Student: The target is a DUF4252 domain-containing protein from unclassified Prevotellaceae: MKRLVILLAFTACQLFAMAQKELHIGPLFEGKIVPHDQMVETRVRGRSLSKYGLTYFHSLRFEPSGKEEKTLKKLLKEDMAERASQEYKCYIDDEKDLYQVFMQLPAVNGKNRMLCYKQHYDRVLVIYMEGPGASFNTLEKMSNK

The starting antibody, with heavy (HC) and light (LC) chains each numbered sequentially: VH: EVQLVESGGGLIQPGGSLRLSCAASGLTVGEYRISWVRQAPGKGLEWVSVINYSGKKAYADSVKGRFTISRDNSKNTLYLQMNSLRAEDTAVYYCARTQIKSTSWGQGTLVTVSS VL: DIQMTQSPSSLSASVGDRVTITCQASQDINSFLNWYQQKPGKAPKLLIYDGSKLQTGVPSRFSGSGSGTDFTFTISSLQPEDIATYYCQQRKTRPYTFGQGTRLEIK

Modelled complex:
Amino acid sequence: MKRLVILLAFTACQLFAMAQKELHIGPLFEGKIVPHDQMVETRVRGRSLSKYGLTYFHSLRFEPSGKEEKTLKKLLKEDMAERASQEYKCYIDDEKDLYQVFMQLPAVNGKNRMLCYKQHYDRVLVIYMEGPGASFNTLEKMSNK
Amino acid sequence: EVQLVESGGGLIQPGGSLRLSCAASGLTVGEYRISWVRQAPGKGLEWVSVINYSGKKAYADSVKGRFTISRDNSKNTLYLQMNSLRAEDTAVYYCARTQIKSTSWGQGTLVTVSS
Amino acid sequence: DIQMTQSPSSLSASVGDRVTITCQASQDINSFLNWYQQKPGKAPKLLIYDGSKLQTGVPSRFSGSGSGTDFTFTISSLQPEDIATYYCQQRKTRPYTFGQGTRLEIK
């Protein structure tokens, strides 16, 4: 019982830490590409997410410099290159100045894991989310709010 | 410390042209989105134009087709070419770097369009 | 273009008063709204970003609230140095339009 409780707590913390290590853009969440004081950060857990089938939601919003944006897009392309074609979607609409990447991460303990990078004009929104209901559809819906 | 210094304002007749300059120091103009914002005397602020670091440009409807934003990275300078000027273009013109949590504004340069 | 309408256009208040300025967007801008202070002869200064978040170095007497189309800017206790014109700006969609401004004077 004690080992199982420790394992469950470690697994939840480890799921987020694994996503950061699995992704070339992972250091963004640590403030290592864009400083934390230049980002608006939102973390949500609990009952407010259940209507979306999610257990965890983490978003970062910022307006990058050219150097930061170039770095992020390079890392994002590396992350996409390491995935099968059905594990990501990329939308580019030059007319609207819109760049979107949606990625599926390997599921862990029955929880789907998804990541979004959305840039519209100057604004970048990055979303990481987990849950049994996490999907491309859920991610697209959350990125448009 | 970031400094943006506008120049090139003056008095011009309707239909005339002017080119405004924004000289930057403490930042590289090719690395940031930098905007022109104007303010008519006694009036509010109006966003005019932006150029991003990839060279993409956007304009307010009131100036499209008449104004052109550009930059010269070797001189670390932003430009606003203003053609077919009208009396309603009379304003102080600012250049500004904008980010969600930080902004840098120049002192402005006055453009007066009058007969 | 998204139009931003501020109210009132001008306002007189005494030191220590609570001051409220409103800004209405012609369409939903989520929380993507900034508030600026502009003193005579100076460039604007950012006070509030993202509808409600206080910029670093800005006194806590300044606050913002709202989302969607209706936004409120508040000075909880007016100080003499707060004489300025205040502007909202939406940052949802280009062009990033400003409200017409509110001139604040001390009685």
């Amino acid at each position: 019982m004690k080992r199982l409780v420790i394992l469950l707590a470690f697994t939840a913390c480890q799921l987020f830490a694994m996503a950061q290590k699995e992704l070339h853009i992972g250091p963004l969440f640590e403030g290592k590409i864009v400083p934390h004081d230049q980002m608006v950060e939102t973390r949500v857990r609990g009952r407010s997410l259940s209507k979306y089938g999610l257990t965890y939601f983490h978003s970062l919003r910022f307006e990058p410099s050219g150097k930061e944006e170039k770095t992020l897009k390079k890392l994002l392309k590396e992350d996409m290159a390491e995935r099968a074609s059905q594990e990501y979607k990329c939308y580019i609409d030059d007319e609207k100045d819109l760049y979107q990447v949606f990625m599926q991460l390997p599921a862990v303990n029955g929880k789907n894991r998804m990541l979004c990078y959305k840039q519209h004009y100057d604004r970048v929104l990055v979303i990481y989310m987990e849950g049994p209901g996490a999907s491309f559809n859920t991610l697209e819906k959350m990125s448009n709010k | 410390e970031v400094q943006l210094v506008e120049s090139g304002g003056g008095l011009i007749q309707p239909g005339g042209s002017l080119r405004l300059s924004c000289a930057a120091s403490g930042l590289t103009v090719g690395e940031y989105r930098i905007s022109w914002v104007r303010q008519a005397p006694g009036k509010g602020l109006e966003w005019v134009s932006v150029i991003n670091y990839s060279g993409k440009k956007a304009y307010a409807d009131s100036v499209k087709g008449r104004f052109t934003i550009s930059r010269d990275n070797s001189k670390n300078t932003l430009y606003l070419q203003m053609n077919s000027l009208r009396a309603e273009d009379t304003a102080v013109y600012y250049c500004a770097r904008t980010q969600i949590k930080s902004t840098s504004w120049g002192q402005g340069t006055l453009v007066t369009v009058s007969s | 273009d998204i139009q931003m309408t501020q109210s009132p256009s001008s306002l007189s208040a005494s030191v220590g008063d609570r001051v409220t300025i409103t800004c209405q967007a012609s369409q939903d801008i989520n929380s993507f709204l900034n508030w600026y202070q502009q003193k005579p002869g100076k460039a604007p200064k950012l006070l509030i970003y993202d509808g409600s978040k206080l910029q670093t170095g800005v006194p806590s007497r300044f606050s913002g609230s709202g989302s969607g189309t209706d936004f409120t800017f508040t000075i909880s206790s007016l100080q003499p140095e707060d004489i300025a014109t205040y502007y909202c700006q939406q940052r949802k969609t280009r062009p990033y339009t400003f409200g017409q401004g509110t001139r604040l004077e001390i009685k």

Tutor: All structures and binding outcomes here are computer predictions, not measurements.

Student: What happens with HC lysine 101 to alanine?

Tutor: That mutation is predicted to be harmful. The lysine hydrogen-bonds to the backbone of the target's Asp37 and Met39, which alanine's methyl group cannot do. Losing those bonds may be the cause, though the variant has no reliable pose to inspect.

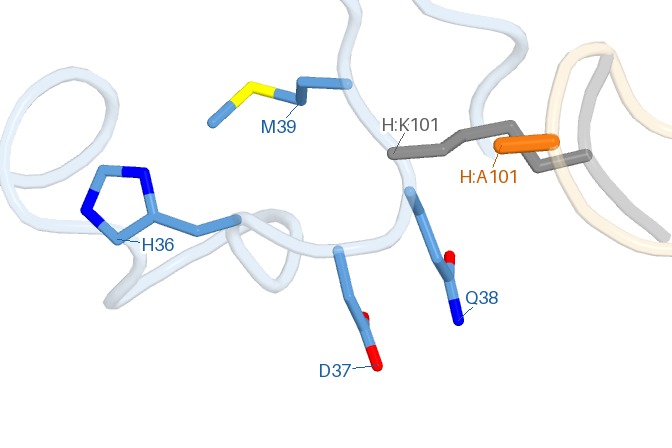
HC lysine 101 to alanine near target Asp37 and Met39, with the old side chain gray, the new one orange and the target blue. Dashes in these pictures mark polar contacts in a single prediction; some don't hold up in repeat predictions, and the text doesn't count them.

Student: How about HC glutamate 31 to glutamine, HC lysine 56 to glycine and LC lysine 53 to valine?

Tutor: Together they are predicted to be harmful. Originally, HC Glu31 bonds to the backbone of target Gly66 and Lys67, HC Lys56 forms a salt bridge with Asp97, and LC Lys53 rests against Val40. The variant's placement is uncertain, and no mutation can be singled out.

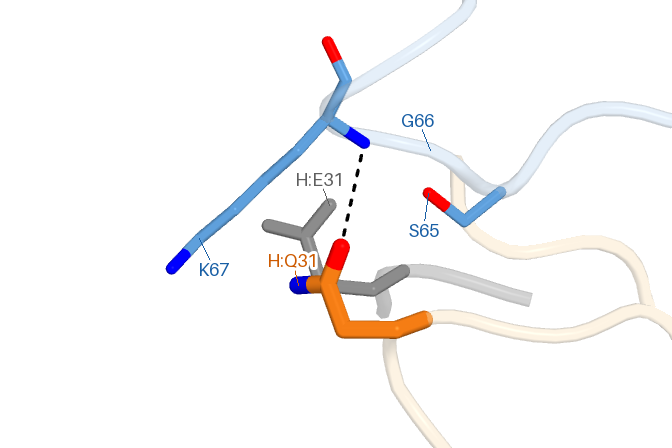
HC glutamate 31 to glutamine beside target Ser65, Gly66 and Lys67.

Student: And HC arginine 33 to proline?

Tutor: The prediction is harmless, with no real gain. Arginine forms salt bridges with target Glu69 and Asp122 and bonds to the Tyr121 backbone, whereas proline only leans on Asp122. Some LC contacts go too, while HC Tyr53 gains a bond to target Gln119. The arginine seems dispensable, and we keep the starting design.

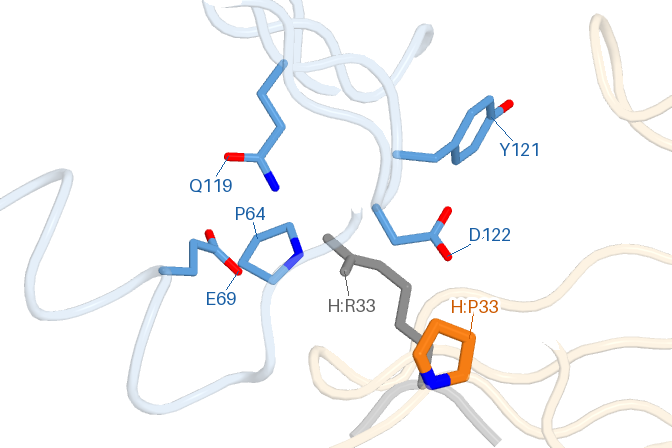
HC arginine 33 to proline near target Glu69, Tyr121 and Asp122.

Student: What of HC arginine 33 to lysine, HC isoleucine 100 to arginine and LC phenylalanine 32 to tryptophan?

Tutor: This round is predicted to be harmful. HC Ile100 normally sits against target Arg61, Phe62 and Glu63, and LC Phe32 against Arg61 and Arg123. Added charge or bulk might disturb that packing, but without a dependable pose the cause stays open.

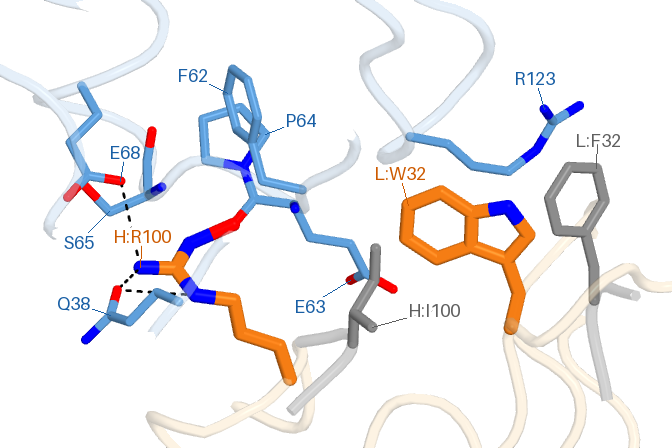
HC isoleucine 100 to arginine and LC phenylalanine 32 to tryptophan near target Phe62, Glu63 and Arg123.

Student: What does LC arginine 91 to alanine do?

Tutor: It is predicted to be harmful. The arginine pairs with target Glu63 and makes a backbone hydrogen bond with Arg123. No convincing pose emerges, but alanine cannot form the salt bridge, which suggests that charge pair matters.

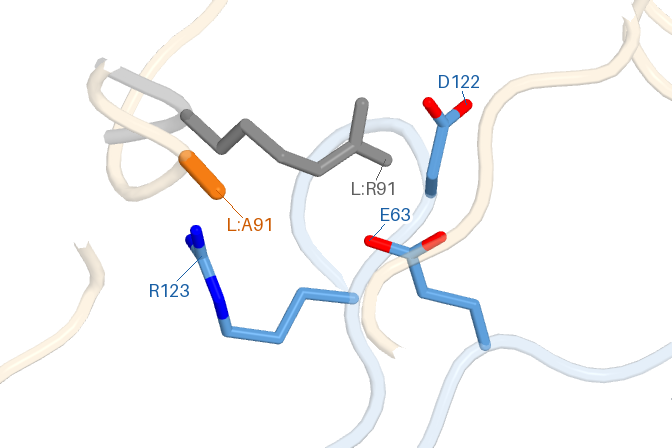
LC arginine 91 to alanine, laid onto the earlier pose, near target Glu63, Asp122 and Arg123.

Student: Suppose we take HC tyrosine 53 to lysine, LC serine 31 to phenylalanine and LC threonine 93 to aspartate?

Tutor: The combination is predicted to be helpful and becomes the best design so far. At HC 53, a hydrogen bond to target Glu69 becomes a salt bridge, and lysine also bonds to the Pro64 backbone. LC Phe31 lies against target Arg61, where serine had no stable contact. LC Asp93 only grazes Tyr121, which threonine packed against. The charge pair and new ring are plausible contributors, but neither is tested alone.

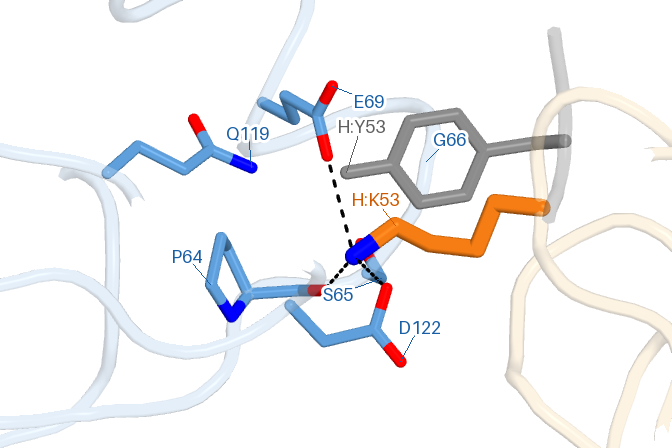
HC tyrosine 53 to lysine near target Pro64, Ser65 and Glu69.

Student: Building on that, HC arginine 33 to phenylalanine with LC lysine 92 to aspartate?

Tutor: This pair is predicted to be helpful, so both carry forward. HC 33 trades its salt bridges, by now with target Glu63 and Asp122, for packing against Tyr121 and Asp122. LC Asp92 makes a backbone hydrogen bond with target Arg123, which lysine hardly reached. An acid may suit that positive neighbour better, though the credit cannot be divided.

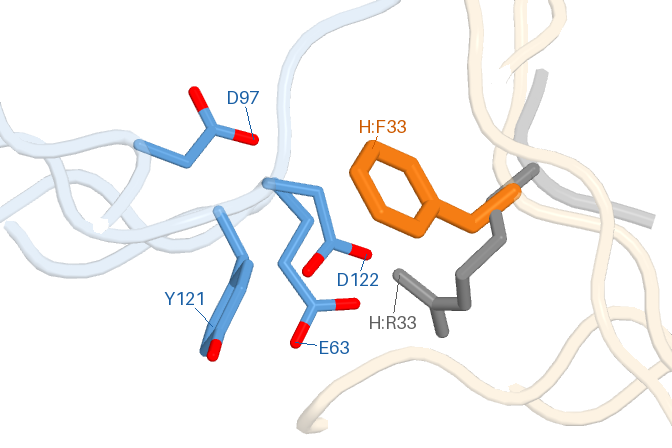
HC arginine 33 to phenylalanine near target Glu63, Tyr121 and Asp122.

Student: What about HC isoleucine 100 to leucine?

Tutor: Even this modest swap is predicted to be harmful. Leucine keeps contact with target Glu63, adds a backbone bond there and reaches Val40, but leaves Arg61 and Phe62. Isoleucine branches closer to the backbone, a shape that probably fits this stretch better.

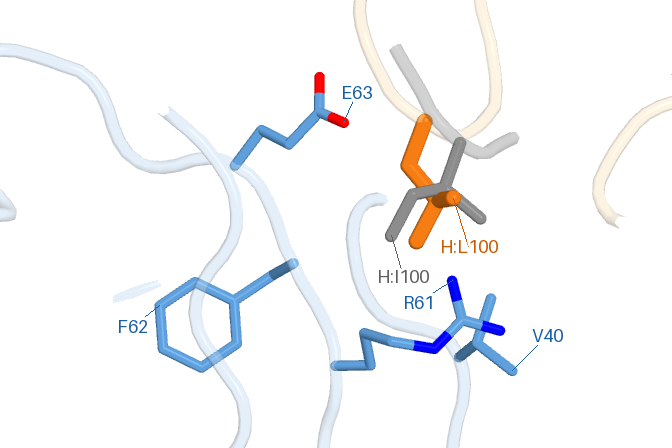
HC isoleucine 100 to leucine among target Val40, Arg61, Phe62 and Glu63.

Student: And three LC mutations: phenylalanine 32 to glutamate, aspartate 50 to glutamine and tyrosine 96 to tryptophan?

Tutor: The set is predicted to be harmful. LC Glu32 gains a salt bridge with target Arg123, and LC Trp96 packs against Tyr121. However, target Arg61 loses both the phenylalanine ring and its salt bridge to LC Asp50, which may outweigh those gains.

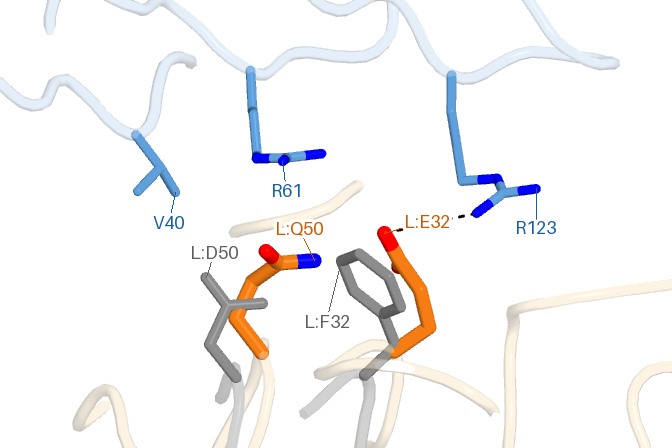
LC phenylalanine 32 to glutamate and aspartate 50 to glutamine near target Arg61 and Arg123.

Student: How does HC phenylalanine 33 to threonine fare?

Tutor: It is predicted to be helpful, giving a new best design so far. The ring's packing on target Tyr121 and Asp122 gives way to a hydrogen bond with Asp122, and HC Lys53 gains a salt bridge to that same aspartate. A small polar side chain may satisfy the acid while leaving the lysine room.

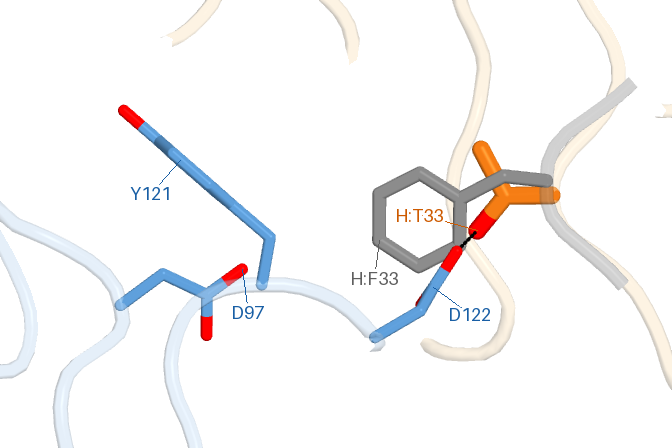
HC phenylalanine 33 to threonine near target Tyr121 and Asp122.

Student: What about HC threonine 98 to glutamine with LC asparagine 30 to arginine?

Tutor: These are predicted to be helpful, and both are kept. The contacts do not explain why. HC 98 only brushes target Glu63 either way, while LC 30 gives up a bond to the Lys145 backbone and puts a positive charge near Arg123, which would ordinarily repel it.

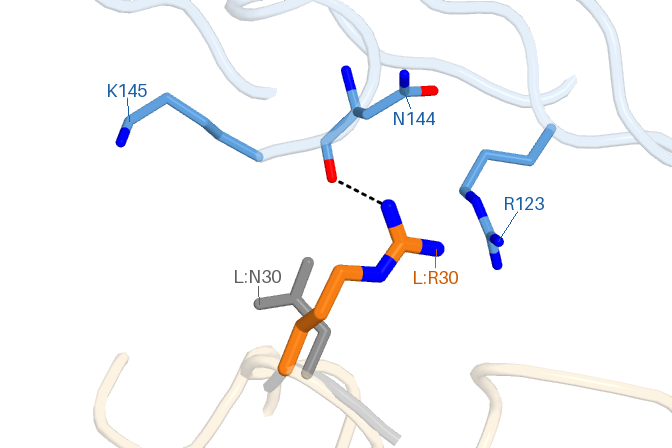
LC asparagine 30 to arginine near target Arg123 and Lys145.

Student: And HC tyrosine 32 to lysine with LC aspartate 50 to glycine?

Tutor: That round is predicted to be very harmful. It removes the tyrosine ring lying against target Ser65 and the acid paired with Arg61. Either loss could matter, and the resulting pose is too uncertain to interpret.

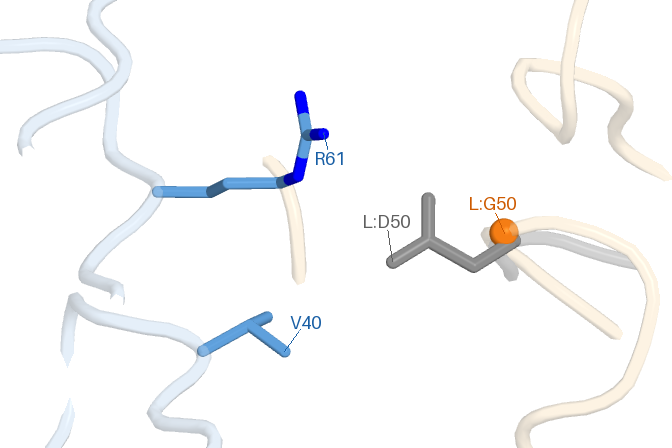
LC aspartate 50 to glycine near target Val40 and Arg61.

Student: What comes of LC phenylalanine 32 to leucine with LC tyrosine 49 to arginine?

Tutor: The prediction is strongly harmful. Leucine holds neither of the ring's contacts with target Arg61 and Arg123. Framework position LC 49, formerly just skimming target Val40, now brings a positive charge close to Arg61. HC Ile100 also slips off target Phe62. Lost packing and repulsion may compound each other.

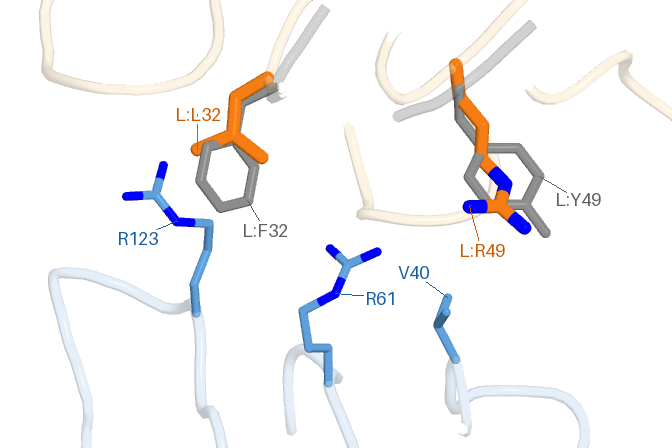
LC phenylalanine 32 to leucine and tyrosine 49 to arginine near target Val40, Arg61 and Arg123.

Student: How about HC isoleucine 100 to leucine with LC arginine 30 to glutamate?

Tutor: They are predicted to be harmful. LC Glu30 replaces the like-charge approach to target Arg123 with a salt bridge to Lys145, which looks attractive. But HC Leu100 again reaches target Val40 and loses Phe62. Its earlier result makes leucine a suspect, while glutamate's own effect is unknown.

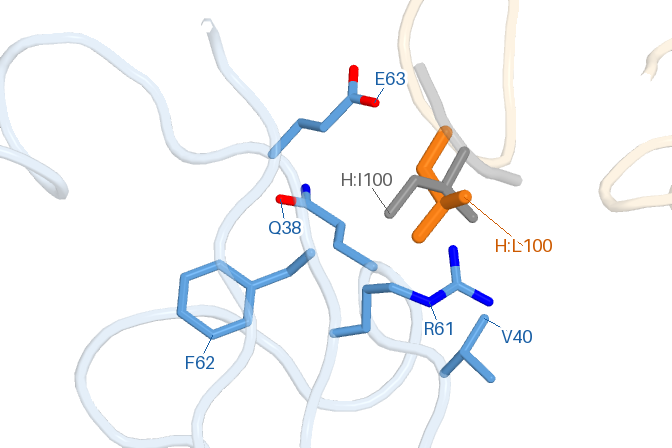
HC isoleucine 100 to leucine near target Val40, Arg61, Phe62 and Glu63.

Student: Which design is best overall?

Tutor: The one carrying HC Thr33, Lys53 and Gln98 with LC Arg30, Phe31, Asp92 and Asp93. It is predicted to bind far better than the start, with a confidently modelled interface: VH: EVQLVESGGGLIQPGGSLRLSCAASGLTVGEYTISWVRQAPGKGLEWVSVINKSGKKAYADSVKGRFTISRDNSKNTLYLQMNSLRAEDTAVYYCARQQIKSTSWGQGTLVTVSS VL: DIQMTQSPSSLSASVGDRVTITCQASQDIRFFLNWYQQKPGKAPKLLIYDGSKLQTGVPSRFSGSGSGTDFTFTISSLQPEDIATYYCQQRDDRPYTFGQGTRLEIK

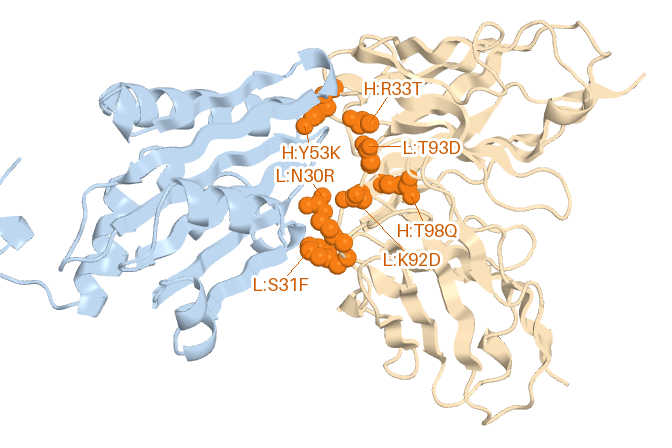
The final complex, with the target pale blue, the binder pale orange and side chains that differ from the start as orange spheres.

Student: So what does this target want from a binder?

Tutor: The predictions favor surrounding target Arg61 with aromatic rings at LC 31 and 32 and an acid at LC 50, with isoleucine at HC 100 against Arg61, Phe62 and Glu63. Positive side chains meet the target's acids: LC Arg91 at Glu63, HC Lys53 at Glu69 and Asp122, and LC Arg94 at Asp122, where small, polar HC Thr33 adds a hydrogen bond. HC Lys101 holds the target backbone at Asp37 and Met39, while HC Glu31 and Tyr32 cover Ser65 to Lys67.

They disfavor alanine at HC 101 or LC 91 and leucine at HC 100. On the weaker evidence of combined mutations, they also argue against replacing LC Phe32, LC Asp50 or HC Tyr32, or placing a positive charge at LC 49 beside target Arg61.